Client: My target is Thoeris anti-defense 2-like domain-containing protein, possibly just one domain: MNIQEATKLAMEKGISIRRENQDVYGILPTNLQRYQCLVVSRHYKKKRQTAAGRWQPSADDLIADDWILDY

My starting nanobody, numbered sequentially along its chain, is: QVQLVESGGGSVQPGESLRLSCQASGRLSDINSVAWYRQAPGKQRELVARINSYGLIIYGDSAWGRFTISRDNTRNTVYLQMTSLNVEDTAVYYCNGIRVLSPDGTEVDDYWGRGTQVTVSS

Co-folded model of the target and the binder:
């Protein structure tokens, strides 16, 4: 998915997105003033998920088509 | 199928506290996220707080700093502790649960409780 498609689905479901080959963290998209889009640890066998701050995308991130849901 | 039942609503004065409970009929750990939403008359439903199965918490703009969401998997219950309530917090509070069904995350079950009324008046 491109970033627009992935972000829309993630917001509807309250879940994260990630680049397909990113195995460390994902992005939790929100329209909340405090959070905006958060960098979060991946939903992968982990017992706990943490947030690392607001996401600062690269230009490559914005045009990428390898976005997938992360839950 | 999962049923969500809210409780703990009521009438209070400004500055007081309430604790809402959302009890799930199935295993809470099988639900990917649980959220509290609220809807006041004439307003759109808004997110109050969300907690996922991995412990990540986010708060809606109106709730941050005053409300605390927590989860007790032993009791299959999610709580919303509300403090410093004001008249603008008057609403029906709904519990929402999302269970992801498909490996790609595109299919979900979306569960809603009936809601519990919170009224803050002087």
């Amino acid at each position: 998915m491109n970033i627009q498609e992935a972000t829309k689905l993630a917001m509807e479901k309250g879940i994260s997105i990630r680049r397909e080959n990113q195995d460390v963290y994902g992005i939790l998209p929100t329209n909340l003033q405090r959070y905006q889009c958060l960098v979060v640890s991946r939903h992968y066998k982990k017992k706990r998920q943490t947030a690392a701050g607001r996401w600062q995308p690269s230009a490559d991130d914005l045009i990428a088509d390898d976005w997938i849901l992360d839950y | 199928q999962v049923q969500l039942v809210e409780s703990g609503g009521g009438s209070v004065q400004p500055g007081e506290s309430l604790r809402l409970s959302c009890q799930a009929s199935g295993r809470l750990s099988d639900i990917n996220s649980v959220a509290w939403y609220r809807q006041a008359p004439g307003k759109q439903r808004e997110l109050v707080a969300r907690i996922n199965s991995y412990g990540l918490i986010i708060y809606g703009d109106s709730a941050w700093g005053r409300f605390t969401i927590s989860r007790d998997n032993t009791r299959n219950t999610v709580y919303l502790q509300m403090t410093s309530l004001n008249v603008e917090d008057t609403a029906v509070y709904y519990c929402n649960g999302i269970r992801v069904l498909s490996p790609d995350g595109t299919e979900v079950d979306d569960y809603w409780g009936r809601g519990t009324q919170v009224t803050v008046s002087s």

How does it sit?

Consultant: Its CDR2 loop lies against the target's Tyr35, Val40 and Lys47 to Gln49, with binder Asn52 and Tyr54 hydrogen-bonding to Gln49. CDR3 meets the target's Lys13 and terminal Tyr71. All structures and outcomes here are computed, not measured, so real binding may differ.

Client: Would Asn52→Gln + Val100→Ile loosen its grip?

Consultant: Yes, its predicted grip loosens. Originally, Asn52 bonds to target Gln49 and Val100 rests against target Tyr71. With both lengthened, the nanobody cannot be placed reliably, and this pair alone doesn't reveal why.

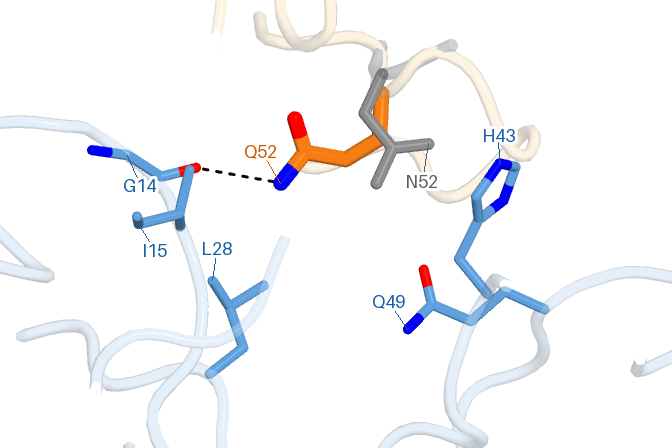
Asn52→Gln near target Gln49, with the old side chain gray, the new one orange and target residues blue. Throughout, dashed lines are the polar contacts of just the one model drawn; the description keeps to bonds found in a majority of the models.

Client: Would you keep or drop Asn52→Gln alone?

Consultant: Drop it; predicted binding suffers, and the placement is again uncertain. Glutamine offers the same amide one carbon farther out, so asparagine's shorter reach probably fits better beside target Gln49.

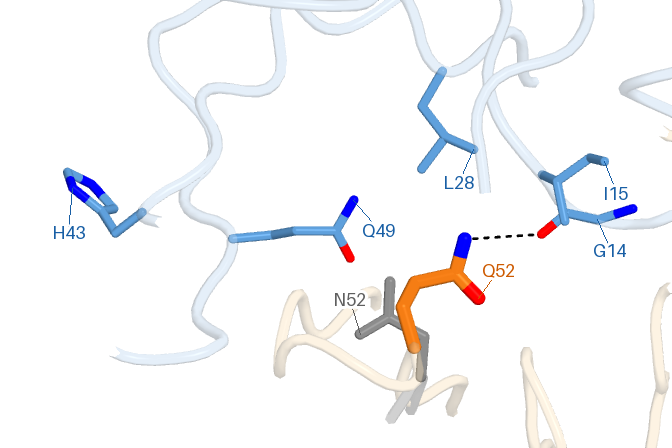
Asn52→Gln with target Gly14, Ile15, Leu28, His43 and Gln49.

Client: I'm planning Asn52→Gln + Gly105→Met. What happens to binding?

Consultant: It is predicted to decrease. Gly105 in CDR3 only grazes target Lys13, Ile15, Leu69 and Tyr71, and this variant has no dependable placement. Since Gln52 hurts by itself, methionine cannot be judged yet.

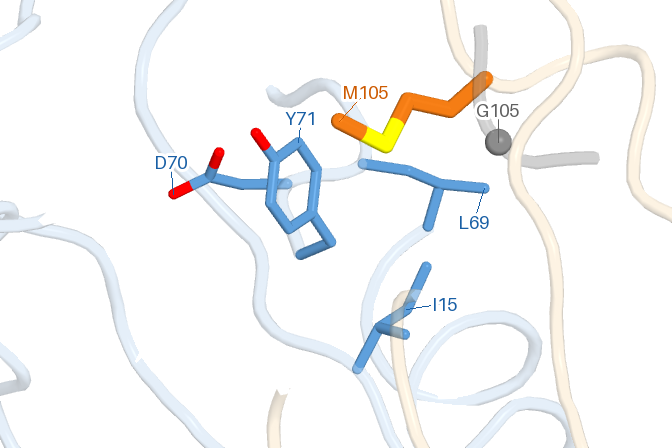
Gly105→Met with target Ile15, Leu69, Asp70 and Tyr71.

Client: Is Ser102→Ile a help, a hindrance or neither?

Consultant: Neither, in the prediction. Ser102 in CDR3 makes a backbone hydrogen bond to target Tyr71, while isoleucine has no lasting contact. That bond seems dispensable here. The start remains the working design.

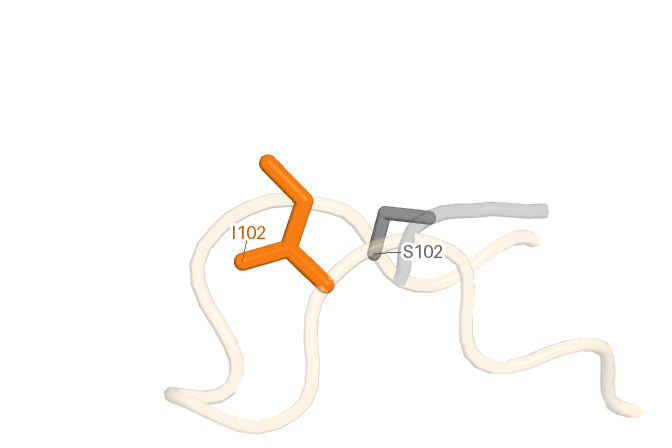
Ser102→Ile, with no target residue close enough to draw.

Client: Rate Ser53→Thr + Ile57→Trp: helps, hurts or neutral?

Consultant: Neutral, as modelled. In CDR2, position 53 loses its faint touch on target Lys47, and tryptophan only skims target Tyr35, as isoleucine does. Binder Leu56 gains target Ala51, but the added bulk finds little to hold.

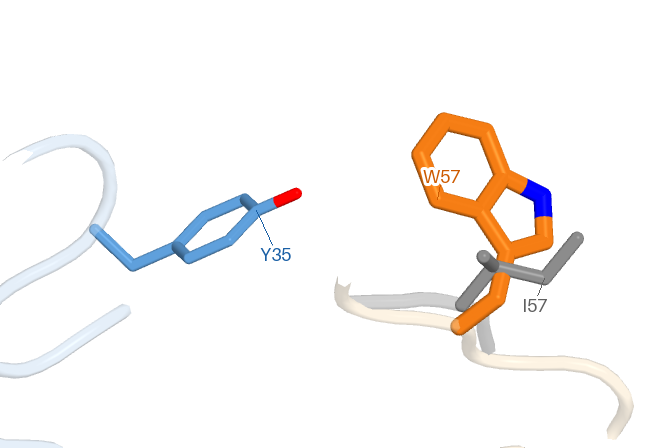
Ile57→Trp beside target Tyr35.

Client: Would Leu56→Ile weaken its hold?

Consultant: No, the expected hold stays about the same. Isoleucine keeps leucine's contacts with target Val40 and Gln49 and adds Leu28, Thr50 and Ala51, while binder Thr106 loses its backbone bond to target Lys13. The changes may cancel.

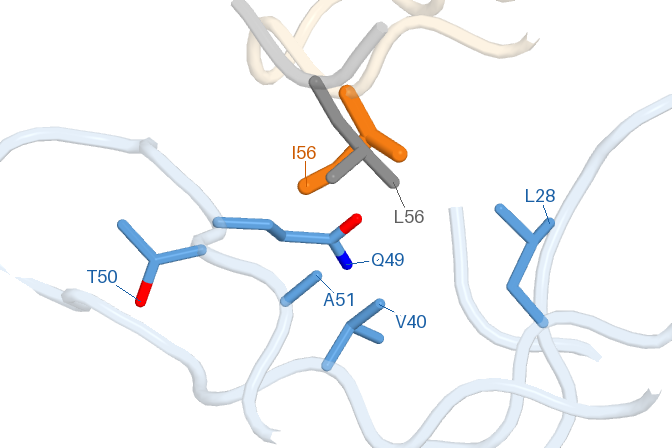
Leu56→Ile among target Leu28, Val40, Gln49, Thr50 and Ala51.

Client: Keep or drop Ser33→Ile + Val100→Ile?

Consultant: Keep it; predicted binding improves, making this the working design. Position 33 in CDR1 extends its light touch from target Lys13 to Gly14 and Ile15, while Ile100 stays against target Tyr71. Extra nonpolar surface may fill the interface better, though neither mutation can take sole credit.

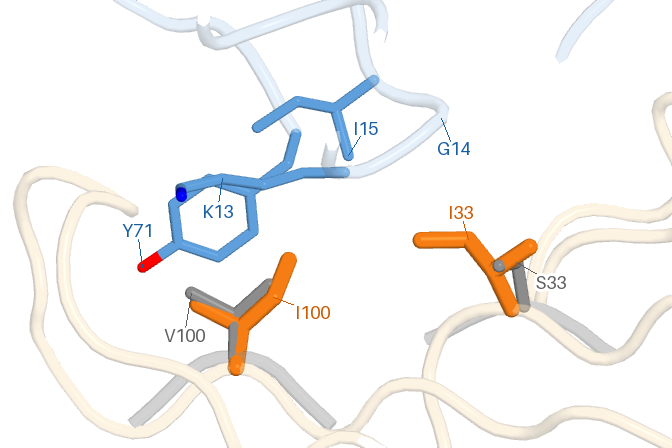
Ser33→Ile + Val100→Ile with target Lys13, Gly14, Ile15 and Tyr71.

Client: What happens if I add Asn52→Gln + Gly105→Met to that?

Consultant: Predicted binding falls sharply. Gln52 still bonds to target Gln49 and now meets Tyr71, and Met105 settles against target Ile15, Leu69, Asp70 and Tyr71. But the nanobody shifts: its Tyr54 leaves target Arg48, Ile98 leaves target Lys13, and Ser102 loses its bond to Tyr71. Given its earlier showing, glutamine is the likelier cause.

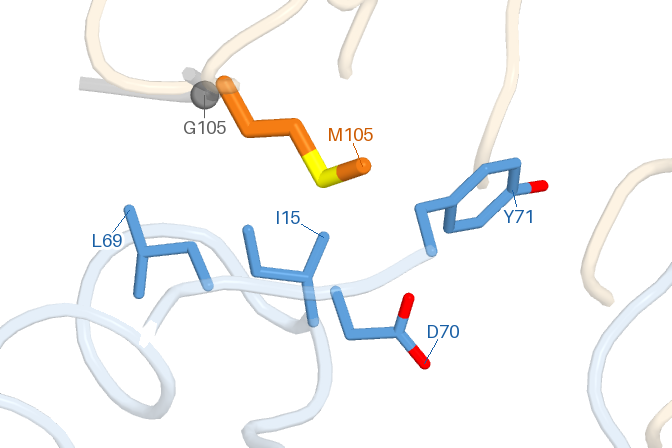
Gly105→Met beside target Ile15, Leu69, Asp70 and Tyr71.

Client: What's your verdict on Leu56→Thr + Ile58→His?

Consultant: A major hindrance, by prediction. In the working design, Leu56 lies against target Gln49, and Ile58 against target Leu28 and Tyr35. The variant has no trustworthy placement. More polar side chains probably suit this largely hydrophobic patch poorly, though either mutation could be responsible.

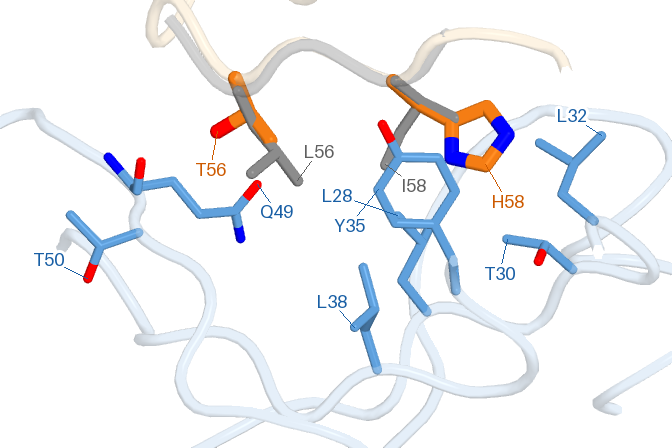
Leu56→Thr + Ile58→His laid onto the earlier design's pose, near target Leu28, Tyr35, Leu38 and Gln49.

Client: How do you rate Ile98→Lys?

Consultant: Neutral, as computed. Either side chain at this CDR3 position leans on target Lys13, lysine presumably through its hydrocarbon stem. Binder Ile33 moves closer to target Gly14, but the working design stays unchanged.

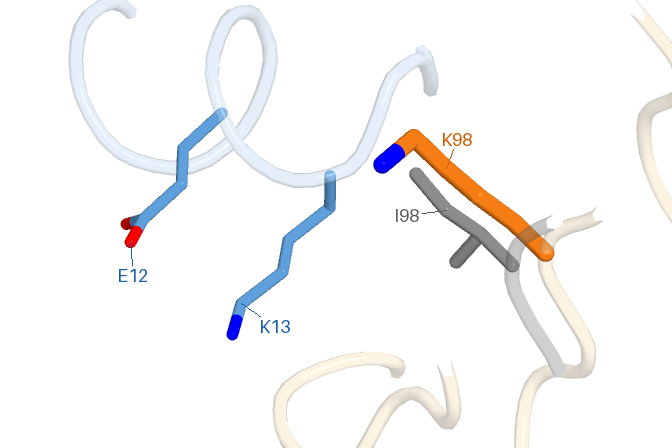
Ile98→Lys beside target Glu12 and Lys13.

Client: Would Ser102→Leu cost it grip?

Consultant: Yes, a great deal of predicted grip. Serine bonds through its backbone to target Tyr71, whereas with leucine the binding position becomes uncertain. Isoleucine is tolerated in the starting design, so bulk alone is no explanation; leucine's shape or the changed background may matter.

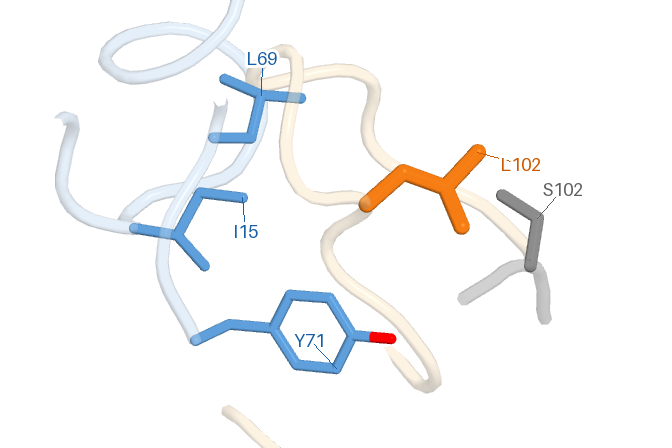
Ser102→Leu laid onto the earlier design's pose, near target Ile15, Leu69 and Tyr71.

Client: Would you keep Ile100→Leu + Asp104→Leu?

Consultant: Drop it; predicted binding suffers badly. Position 100 still meets target Tyr71, position 104 still just brushes target Leu69 and Tyr71, and binder Ile33 draws closer to target Gly14. These contacts don't explain the loss.

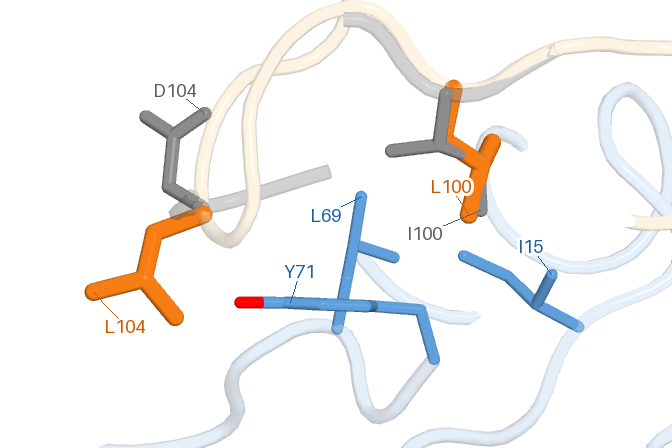
Ile100→Leu + Asp104→Leu with target Ile15, Leu69 and Tyr71.

Client: Suppose I introduce Gly105→Met + Glu107→Lys. What happens?

Consultant: Predicted binding increases, and this becomes the working design. Where glycine hardly reaches, methionine's flexible, nonpolar chain lies across target Ile15, Leu69, Asp70 and Tyr71. Binder Ser102 and Pro103 lose their backbone bonds to Tyr71, but binder Asn32 gains one and rests against it, and Ile33 closes on target Gly14. Position 107 makes no persistent contact either way. Methionine is the more visible contributor, but the charge reversal could matter too.

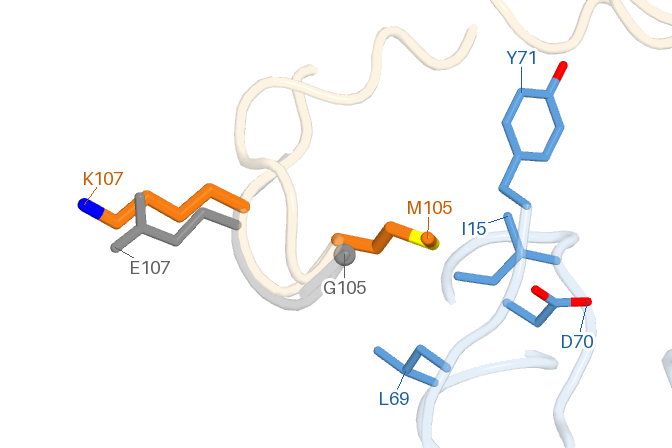
Gly105→Met + Glu107→Lys, with target Ile15, Leu69, Asp70 and Tyr71.

Client: On this background, is Ile98→Lys a help or a hindrance?

Consultant: A predicted help, so it joins the working design. Position 98 still leans on target Lys13, and binder Arg50 gains a hydrogen bond to the backbone of target Gly14. As this mutation is neutral earlier, its value seems to depend on the surrounding residues.

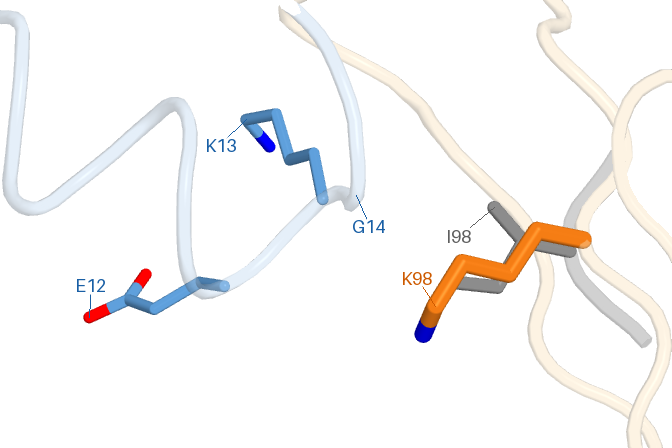
Ile98→Lys near target Glu12, Lys13 and Gly14.

Client: Rate Leu56→Phe.

Consultant: It hurts predicted binding. The ring keeps leucine's contacts with target Val40, Thr50 and Ala51 and adds Leu28, Leu38 and Gln49, while binder Arg50 presses closer to target Gly14. However, binder Tyr54 loses target Lys47 and Arg48. The larger side chain may win its contacts by displacing a neighbor.

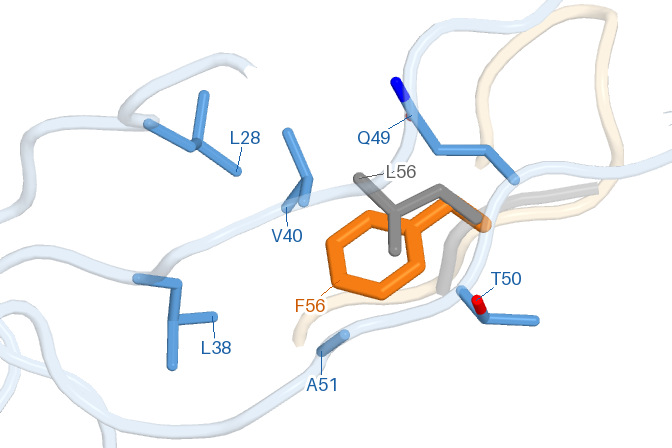
Leu56→Phe among target Leu28, Leu38, Val40, Gln49, Thr50 and Ala51.

Client: Would Tyr54→Asn loosen the grip?

Consultant: Yes, the modelled grip loosens. Asparagine keeps the backbone bond to target Gln49 and touches Arg48, but lacks the ring's reach to Lys47 and Tyr71. Binder Arg50 also loses its bond to target Gly14, and Leu56 leaves target Thr50. Tyrosine's broad surface appears to matter.

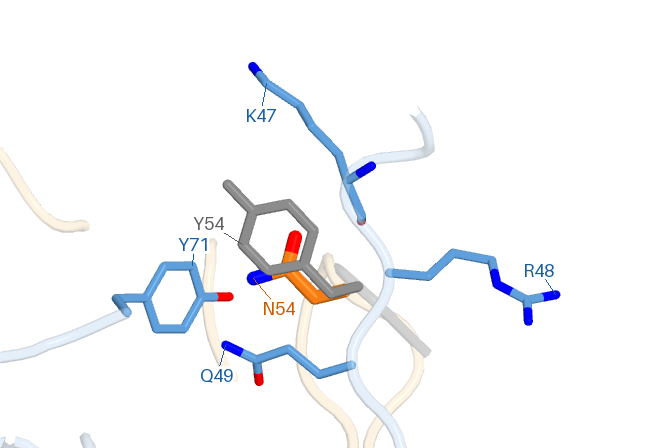
Tyr54→Asn with target Lys47, Arg48, Gln49 and Tyr71.

Client: Which design comes out best overall?

Consultant: The one carrying Ser33→Ile + Ile98→Lys + Val100→Ile + Gly105→Met + Glu107→Lys, confidently placed and predicted to bind far better than the start: QVQLVESGGGSVQPGESLRLSCQASGRLSDINIVAWYRQAPGKQRELVARINSYGLIIYGDSAWGRFTISRDNTRNTVYLQMTSLNVEDTAVYYCNGKRILSPDMTKVDDYWGRGTQVTVSS

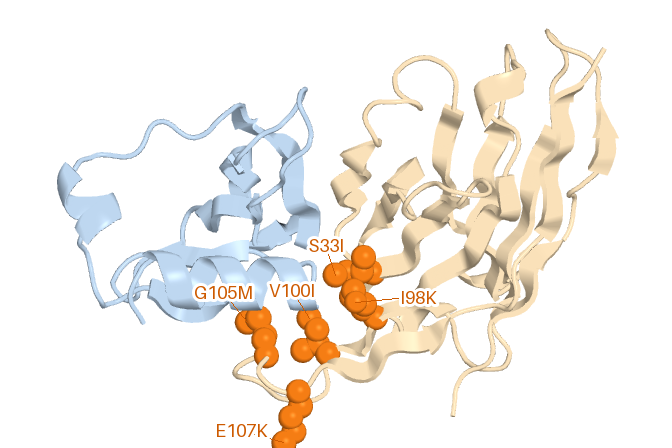
The final complex, with the target pale blue, the binder pale orange and side chains differing from the start as orange spheres.

Client: So what does this target want?

Consultant: Around target Lys47 to Gln49, the predictions favor a short amide at binder position 52 and tyrosine's ring at 54. The patch around target Leu28, Tyr35 and Val40 suits medium aliphatic side chains: leucine or isoleucine at binder 56, and isoleucine at 58.

Around target Gly14, Ile15 and Tyr71, they favor nonpolar Ile33, Ile100 and Met105, though each arrives in a pair, Met105 with Lys107. With those present, lysine is preferred at binder 98, beside target Lys13.

They argue against Gln52, Asn54, Phe56 and Leu102, and against the pairs Thr56 with His58 and Leu100 with Leu104. Added contacts appear to pay most when CDR2 keeps its seat on the target.